This site asks a binder to cope with several kinds of chemistry at once. Charged lysine, arginine and glutamate side chains, which are costly to strip of water, lie beside oily leucine and valine and stretches of polar backbone. The target is a Toprim domain-containing protein from Nitrososphaerota, and the binder is a 115-residue nanobody.

Target sequence: MLVTEQEIQEIKKFVLQLNSMKDSIVAVEGKRDASALKRLGFSGEVIEFHRFGGIVNFADYVSRYEKIIILFDRDRKGRYLTGKTIQLLQRRTKIDLSFKRKLTSITNGKIRFTEQLICYESYLV

Starting nanobody: QLQLVESGGGLVQAGGSMRLSCAASRNVDLLIMGWHRQAPGKQRELVAKIVNGEPYYADSVKGRFTISRDNTKNTVYLQMNSLKVEDTAVYYCAARSRSEIDLYWGQGTQVTVSS

Folding the sequences together gives this model.
């Protein structure tokens, strides 16, 4: 994957911004997604949807936070999970989709799965 | 400013072992640190790193290389076992703070594995 210097700079800023979020939880689909974020230097709390026994249990857990930052994949399943999460949490927790939008903009849509962020790993350390 | 100084490189026979060291001018437990290598005519590649206390390895070295750190000496190590000719490269230490954008590099140390 070809990666520009501007793209690298924007990914670095993305990780720093994500790390600055307070009273928030970052939600991803699975273990590889969480690993990618951590390997890029994210040090906050990441929750994996697939660790729960379904969307209701997931929603009950994350409702404890003031804000959920959704970083599900940009595929059919990820869009479905995003929509269901919004439906279940819209009156309980603030939902932040802005980081998902930033990733799409920074990468020109080249990243559809959150785990693909690992392609930036070597540029960040 | 962060300064990184690599040491420990040299010549070793295939199947042998070698340990690289990277001394940092700041406390290493506050840093994301790793090792990269660049073989002649090839692109620099990530070999191993420590992020939030957890080690990560490239597939090509998994099981043979171990990254570790000693916070009392502000030093990160790369233990390289079962060395292959393909491991011949200049090895670079890289680091940054979790709160900073800047990435700092050491000068590099040559590792040559002879058959």
């Amino acid at each position: 994957m070809l990666v520009t210097e501007q793209e690298i700079q924007e990914i670095k800023k993305f990780v720093l911004q994500l790390n600055s979020m307070k009273d928030s939880i970052v939600a991803v689909e699975g273990k590889r997604d969480a690993s990618a974020l951590k390997r890029l230097g994210f040090s906050g709390e990441v929750i994996e949807f697939h660790r729960f026994g379904g969307i209701v249990n997931f929603a009950d857990y994350v409702s404890r936070y003031e804000k959920i930052i959704i970083l599900f994949d940009r595929d059919r399943k990820g869009r479905y999970l995003t929509g269901k999460t919004i439906q279940l949490l819209q009156r309980r927790t603030k939902i932040d989709l802005s980081f998902k939008r930033k990733l799409t903009s920074i990468t020109n849509g080249k990243i559809r799965f959150t785990e693909q962020l690992i392609c930036y790993e070597s540029y960040l350390v | 400013q962060l300064q990184l100084v690599e040491s420990g490189g040299g010549l070793v026979q295939a199947g042998g072992s070698m340990r690289l060291s990277c001394a940092a001018s700041r406390n290493v437990d506050l840093l994301i640190m790793g090792w990269h290598r660049q073989a002649p005519g090839k692109q620099r590649e990530l070999v191993a790193k420590i992020v939030n206390g957890e080690p990560y390895y490239a597939d090509s070295v998994k099981g043979r290389f171990t990254i570790s750190r000693d916070n009392t000496k502000n030093t990160v190590y790369l233990q390289m076992n079962s060395l292959k000719v393909e491991d011949t490269a200049v090895y670079y230490c890289a680091a940054r703070s979790r709160s900073e954008i800047d990435l700092y590099w050491g000068q590099g140390t040559q590792v040559t594995v002879s058959s």

Nothing here is measured in a laboratory: both structures and binding outcomes are computed predictions. Each variant is built on, and compared with, the best design so far, called the parent sequence.

## Variant 1

Q: The binder's Ile32 in CDR1 rests on target Val125, and its Arg96 in CDR3 hydrogen-bonds to the backbone of target Leu40 and Leu124. What does I32L + R96F do?

A: It ranks worse, with no reliable bound arrangement. Phenylalanine cannot replace arginine's hydrogen bonds and leucine changes the packing shape, so either could be responsible.

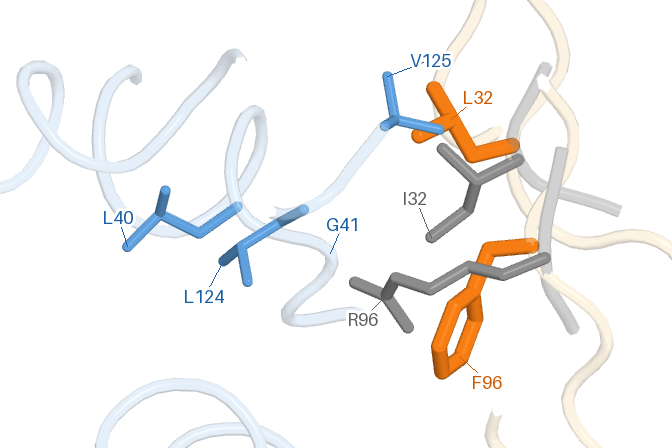
I32L + R96F laid onto the parent's pose near target Leu40, Leu124 and Val125, with old side chains gray, new ones orange and target residues blue. In every panel, a dashed line is a polar contact in that particular model; some don't hold up in repeat predictions, and the text doesn't count them.

## Variant 2

Q: How does Y56D + L103V fare, when CDR2's Tyr56 lies against target Arg39 and CDR3's Leu103 against target Val125?

A: Predicted binding is reduced, and the model cannot place the nanobody with confidence. Aspartate's opposite charge may not make up for a ring lying along the arginine, but this pair cannot separate the two effects.

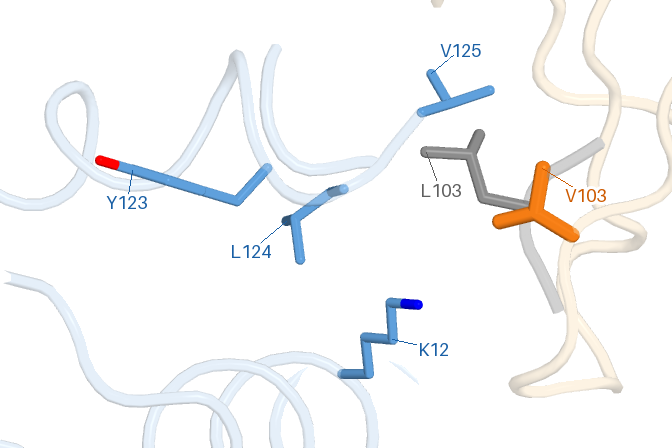
L103V near target Lys12, Leu124 and Val125.

## Variant 3

Q: What happens when I32V alone shortens the CDR1 isoleucine that touches target Val125?

A: The variant is less likely to bind, by the model, and its placement is uncertain. Valine lacks just one carbon, which suggests that isoleucine's full reach matters here.

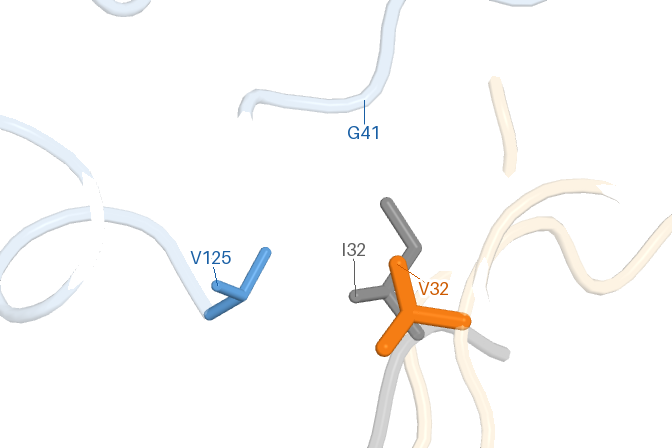
I32V beside target Gly41 and Val125.

## Variant 4

Q: Lys49 in CDR2 forms a salt bridge with target Glu121, hydrogen-bonds to the backbone of target Arg39, and lies against both and Val125. What follows from K49Y?

A: It is predicted to strengthen binding and becomes the parent sequence. Tyr49 hydrogen-bonds to target Glu121 and contacts Val125, while binder Asp102 gains a salt bridge with target Lys12. An uncharged polar side chain may be easier than lysine to bury beside a hydrophobic residue.

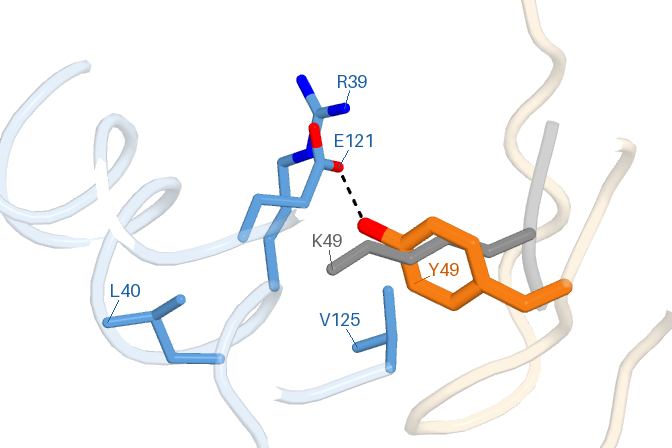
K49Y among target Arg39, Glu121 and Val125.

## Variant 5

Q: Binder Tyr49 meets target Glu121 and Val125, while Asn52 in CDR2 bonds to the backbone of target Lys38 and Phe42 and touches Ser43. How does Y49K + N52G compare?

A: It ranks worse. Lys49 recovers its old contacts, but Gly52 makes no lasting ones, and binder His36 and Asp102 lose their bonds to the target. Undoing the previous gain and removing asparagine's amide may both contribute.

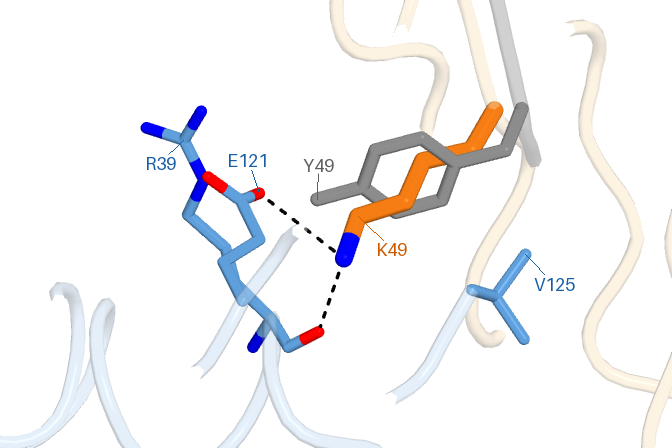
Y49K facing target Arg39, Glu121 and Val125.

## Variant 6

Q: What about Y49K + S99D, which replaces the tyrosine bonded to target Glu121 and a CDR3 serine that only grazes target Leu16?

A: Predicted binding is sharply reduced, and no dependable complex emerges. The return to lysine probably plays a part, but there are no contacts to explain the size of the drop.

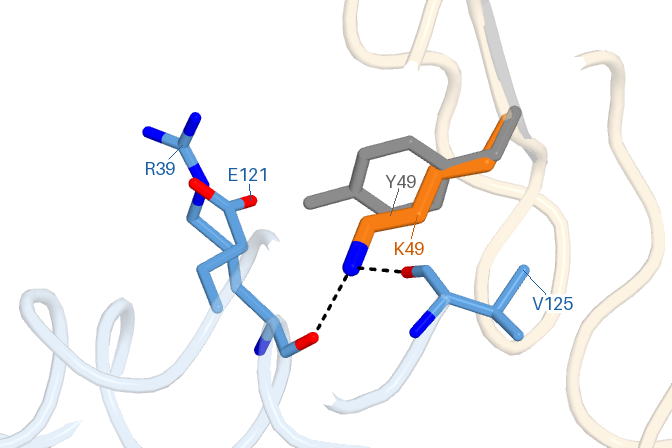
Y49K with target Arg39, Glu121 and Val125.

## Variant 7

Q: Leu31 in CDR1 touches target Gly41, and Ile101 in CDR3 lies across target Lys12, Lys13 and Leu16. What is the effect of L31Y + I101L?

A: The pair is expected to reduce affinity. Leu101 keeps the same partners, but Tyr31 has no regular contact and binder Asp102 loses its salt bridge. A poorly fitting ring or a shift in CDR3 could account for this.

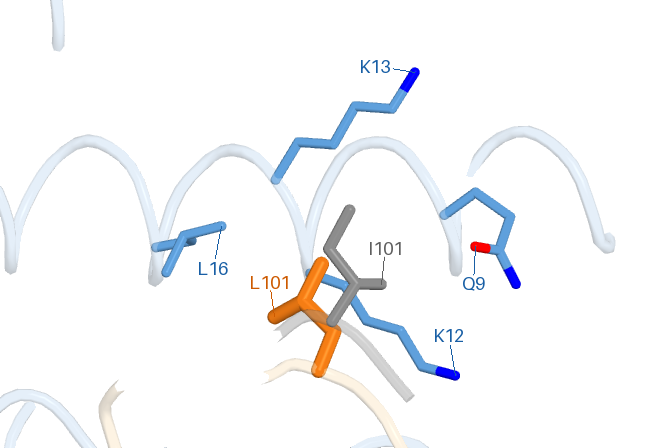
I101L against target Lys12, Lys13 and Leu16.

## Variant 8

Q: Binder Asn52 bonds to the target backbone at Lys38 and Phe42, and binder Arg96 does so at Leu40. Where does N52F + R96S rank?

A: Far worse, with no trustworthy bound structure. Phenylalanine's side chain has no hydrogen-bond donor and serine is much shorter than arginine, so both backbone attachments are plausibly lost.

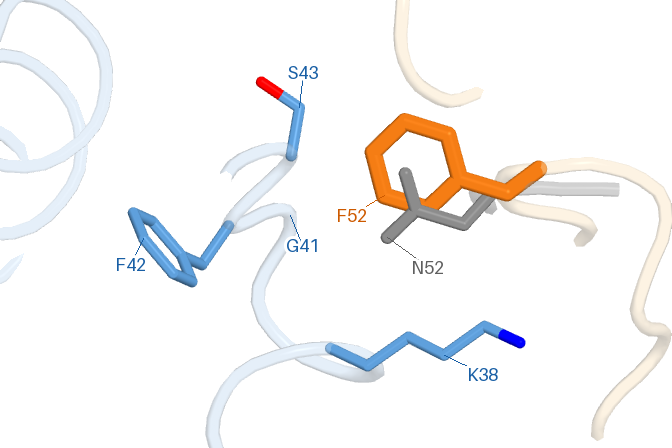
N52F near target Lys38, Gly41, Phe42 and Ser43.

## Variant 9

Q: Glu100 in CDR3 brushes target Leu16. What does E100G change?

A: It is predicted to weaken binding. Gly100 still brushes Leu16, but binder Ile101 loses target Lys13, binder Leu31 loses target Gly41, and the Asp102 salt bridge disappears. Glycine's flexibility may unsettle the loop in this parent sequence.

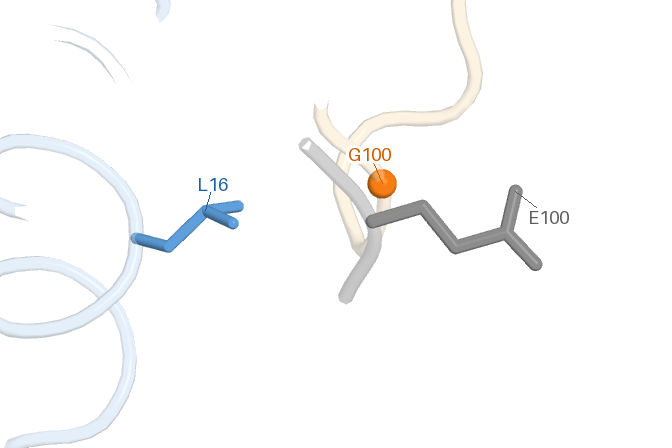
E100G beside target Leu16.

## Variant 10

Q: How does L103V fare alone, trimming the CDR3 leucine that sits against target Val125?

A: Predicted binding is improved, and the substitution is kept. Val103 still meets Val125. Binder Ile32, His36 and Leu46 gain packing against target Leu124, Val125 and Ser122 respectively, although binder Leu46 and Tyr49 leave Val125. The smaller side chain seems to let the target's tail settle differently. This also casts suspicion on Y56D in variant 2, though the parent sequence there differs.

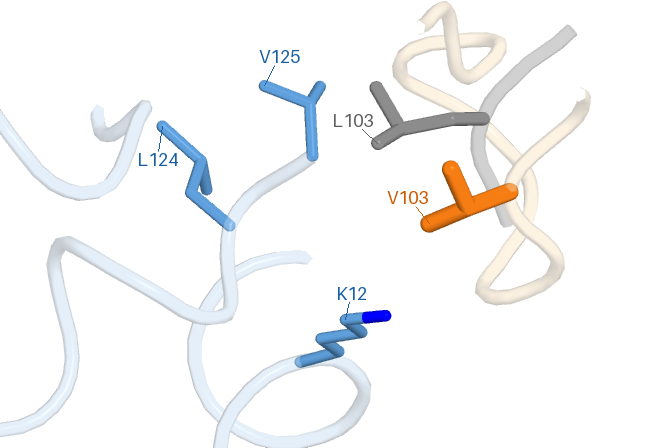
L103V with target Lys12, Leu124 and Val125.

## Variant 11

Q: Ala94, at the base of CDR3, also touches target Val125. What comes of enlarging it with A94V?

A: The variant ranks worse. Val94 keeps the contact and binder Leu46 regains Val125, so the contacts do not explain the result. Crowding is one possibility.

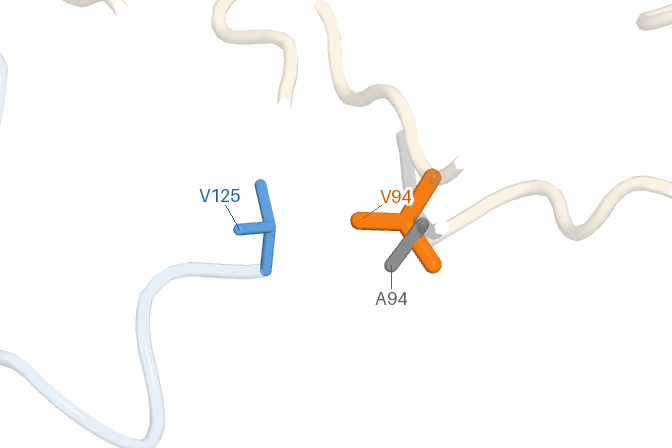
A94V next to target Val125.

## Variant 12

Q: What does S99D do by itself, at the CDR3 serine that skims target Leu16?

A: Predicted binding is essentially unchanged, and the parent sequence keeps serine. Asp99 makes the same glancing contact, and its charge probably stays in water at the edge of the interface.

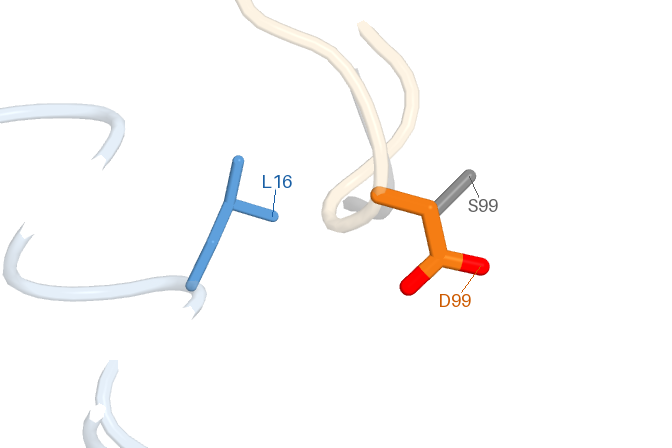
S99D near target Leu16.

## Variant 13

Q: Binder Glu100 grazes target Leu16, while binder Ile101 lies on target Gln9, Lys12 and Lys13 and bonds to Lys12 through its own backbone. How does E100G + I101V do?

A: By the model it is far less likely to bind, and its position on the target is unresolved. A looser loop and a shorter packing side chain may compound each other.

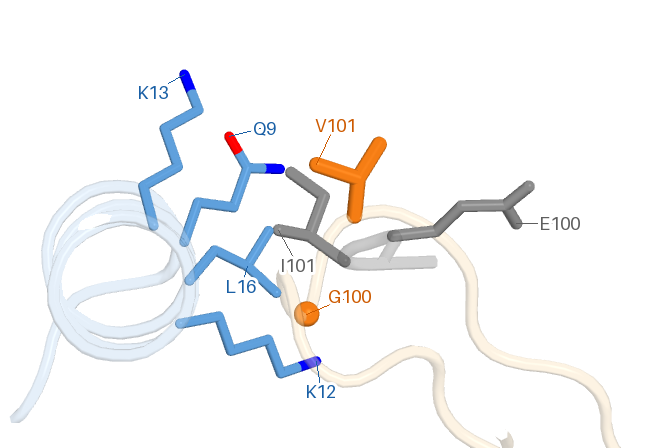
E100G + I101V laid onto the parent's pose, with target Gln9, Lys12, Lys13 and Leu16.

## Variant 14

Q: Binder Tyr49 now hydrogen-bonds to target Glu121 and the Arg39 backbone, and leans on Glu121 and Leu124. What happens with Y49T?

A: It ranks about the same, so tyrosine stays. Thr49 hardly reaches target Glu121 and Val125, but binder Val51 picks up target Leu124 and binder Asn52 engages target Lys38. These neighbours may offset the lost contacts, so the ring appears dispensable.

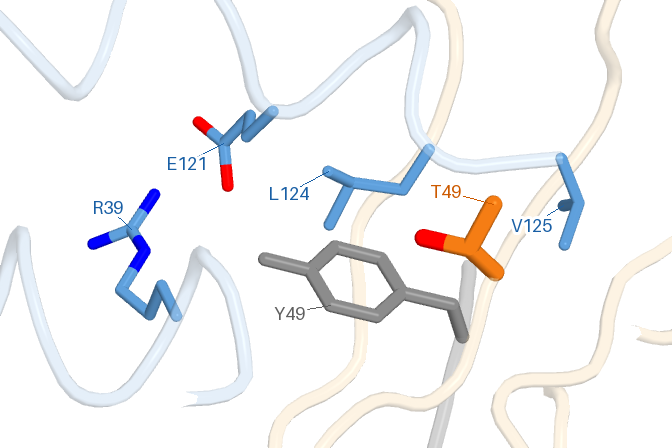
Y49T among target Arg39, Glu121, Leu124 and Val125.

## Variant 15

Q: Tyr57 in CDR2 lightly touches target Arg39. Binder Arg96 bonds to the backbone of target Leu124 and lies against the similarly charged Lys12. What does Y57R + R96K bring?

A: It is expected to reduce affinity greatly. Arg57 has no persistent contact, and Lys96 only grazes Leu124, without the hydrogen bond. Arginine's broad guanidinium group may be needed at 96, although added positive charge at 57 could also be unwelcome near target Arg39.

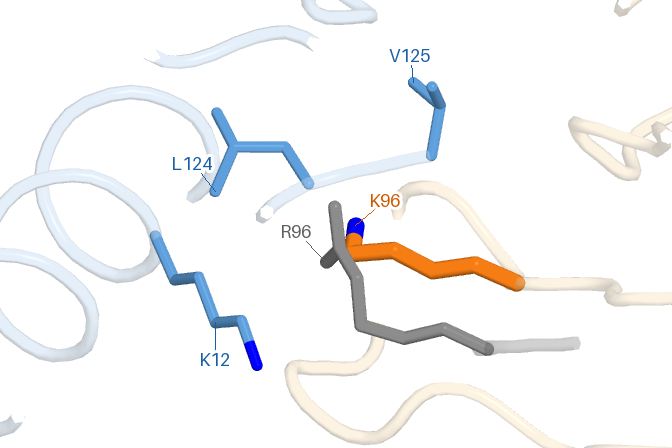
R96K near target Lys12, Leu124 and Val125.

## Variant 16

Q: In CDR3, Ser97 has no consistent target contact and Glu100 just reaches target Leu16. How does S97P + E100G compare?

A: It ranks better, and both substitutions enter the parent sequence. The contacts are unchanged and offer no explanation. Proline restricts the backbone while glycine frees it, so together they may favor a suitable loop shape. Neither earns sole credit, since S97P is untested alone and E100G ranks worse in an earlier parent sequence.

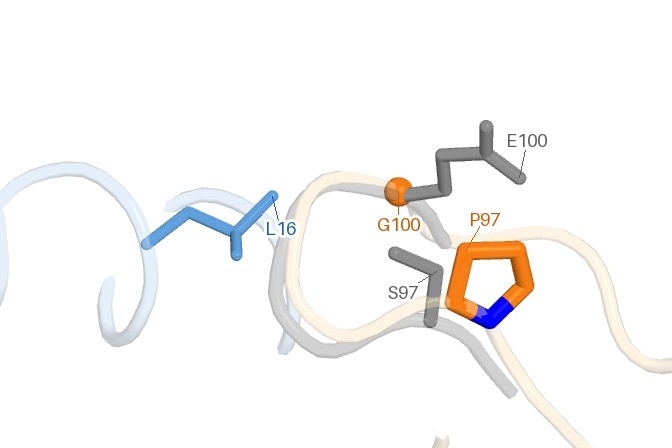
S97P + E100G with target Leu16.

## Variant 17

Q: What does Y49I do in place of the tyrosine that bonds to target Arg39 and Glu121 and rests on Leu124?

A: Predicted binding is reduced. Ile49 contacts target Ser122 and Val125 but makes neither hydrogen bond, and a new salt bridge between binder Glu54 and target Lys38 does not compensate. Since threonine is tolerated, the position may prefer some uncharged polarity to pure hydrocarbon.

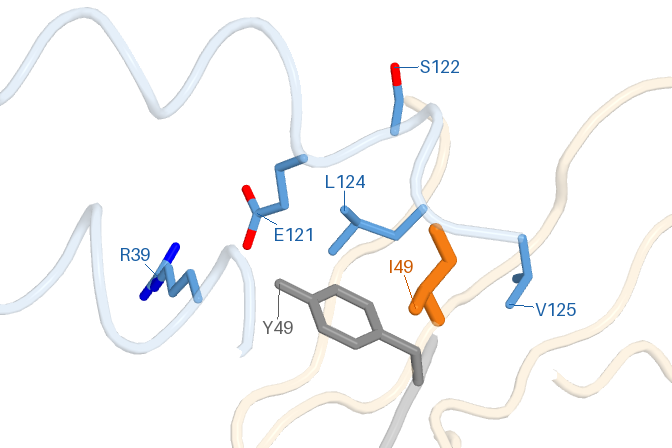
Y49I among target Arg39, Glu121, Ser122, Leu124 and Val125.

## The resulting design

The best design is variant 16, which carries K49Y + S97P + E100G + L103V. It ranks far better than the start, and its interface is predicted with confidence.

Final nanobody: QLQLVESGGGLVQAGGSMRLSCAASRNVDLLIMGWHRQAPGKQRELVAYIVNGEPYYADSVKGRFTISRDNTKNTVYLQMNSLKVEDTAVYYCAARPRSGIDVYWGQGTQVTVSS

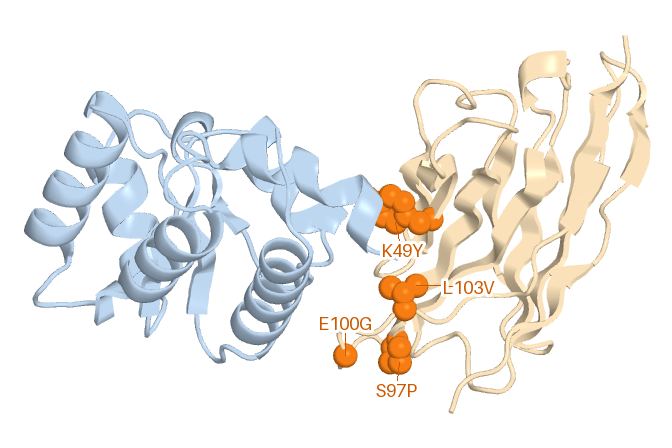
The whole final complex, with the target pale blue, the binder pale orange and side chains that differ from the start as orange spheres.

## What this target wants

The predictions favor a closely fitted cradle for the target's terminal Leu124 and Val125, built from binder Ile32, His36, Ala94 and Val103, with framework Leu46 against target Ser122. Size matters in both directions: isoleucine is preferred to valine at 32, alanine to valine at 94, and valine to leucine at 103.

Around this cradle, they favor hydrogen-bond donors that reach the target's backbone, namely binder Asn52 and Arg96, and an uncharged, hydroxyl-bearing tyrosine or threonine at 49. Binder Tyr56 and Ile101 supply packing surface against target Arg39 and the Lys12 helix. Positions 52, 56, 96 and 101 change only in paired substitutions, so their individual importance is inferred.

By the model, the things to avoid are lysine or isoleucine at binder position 49, loss of the backbone-binding side chains, and glycine at 100 without proline at 97.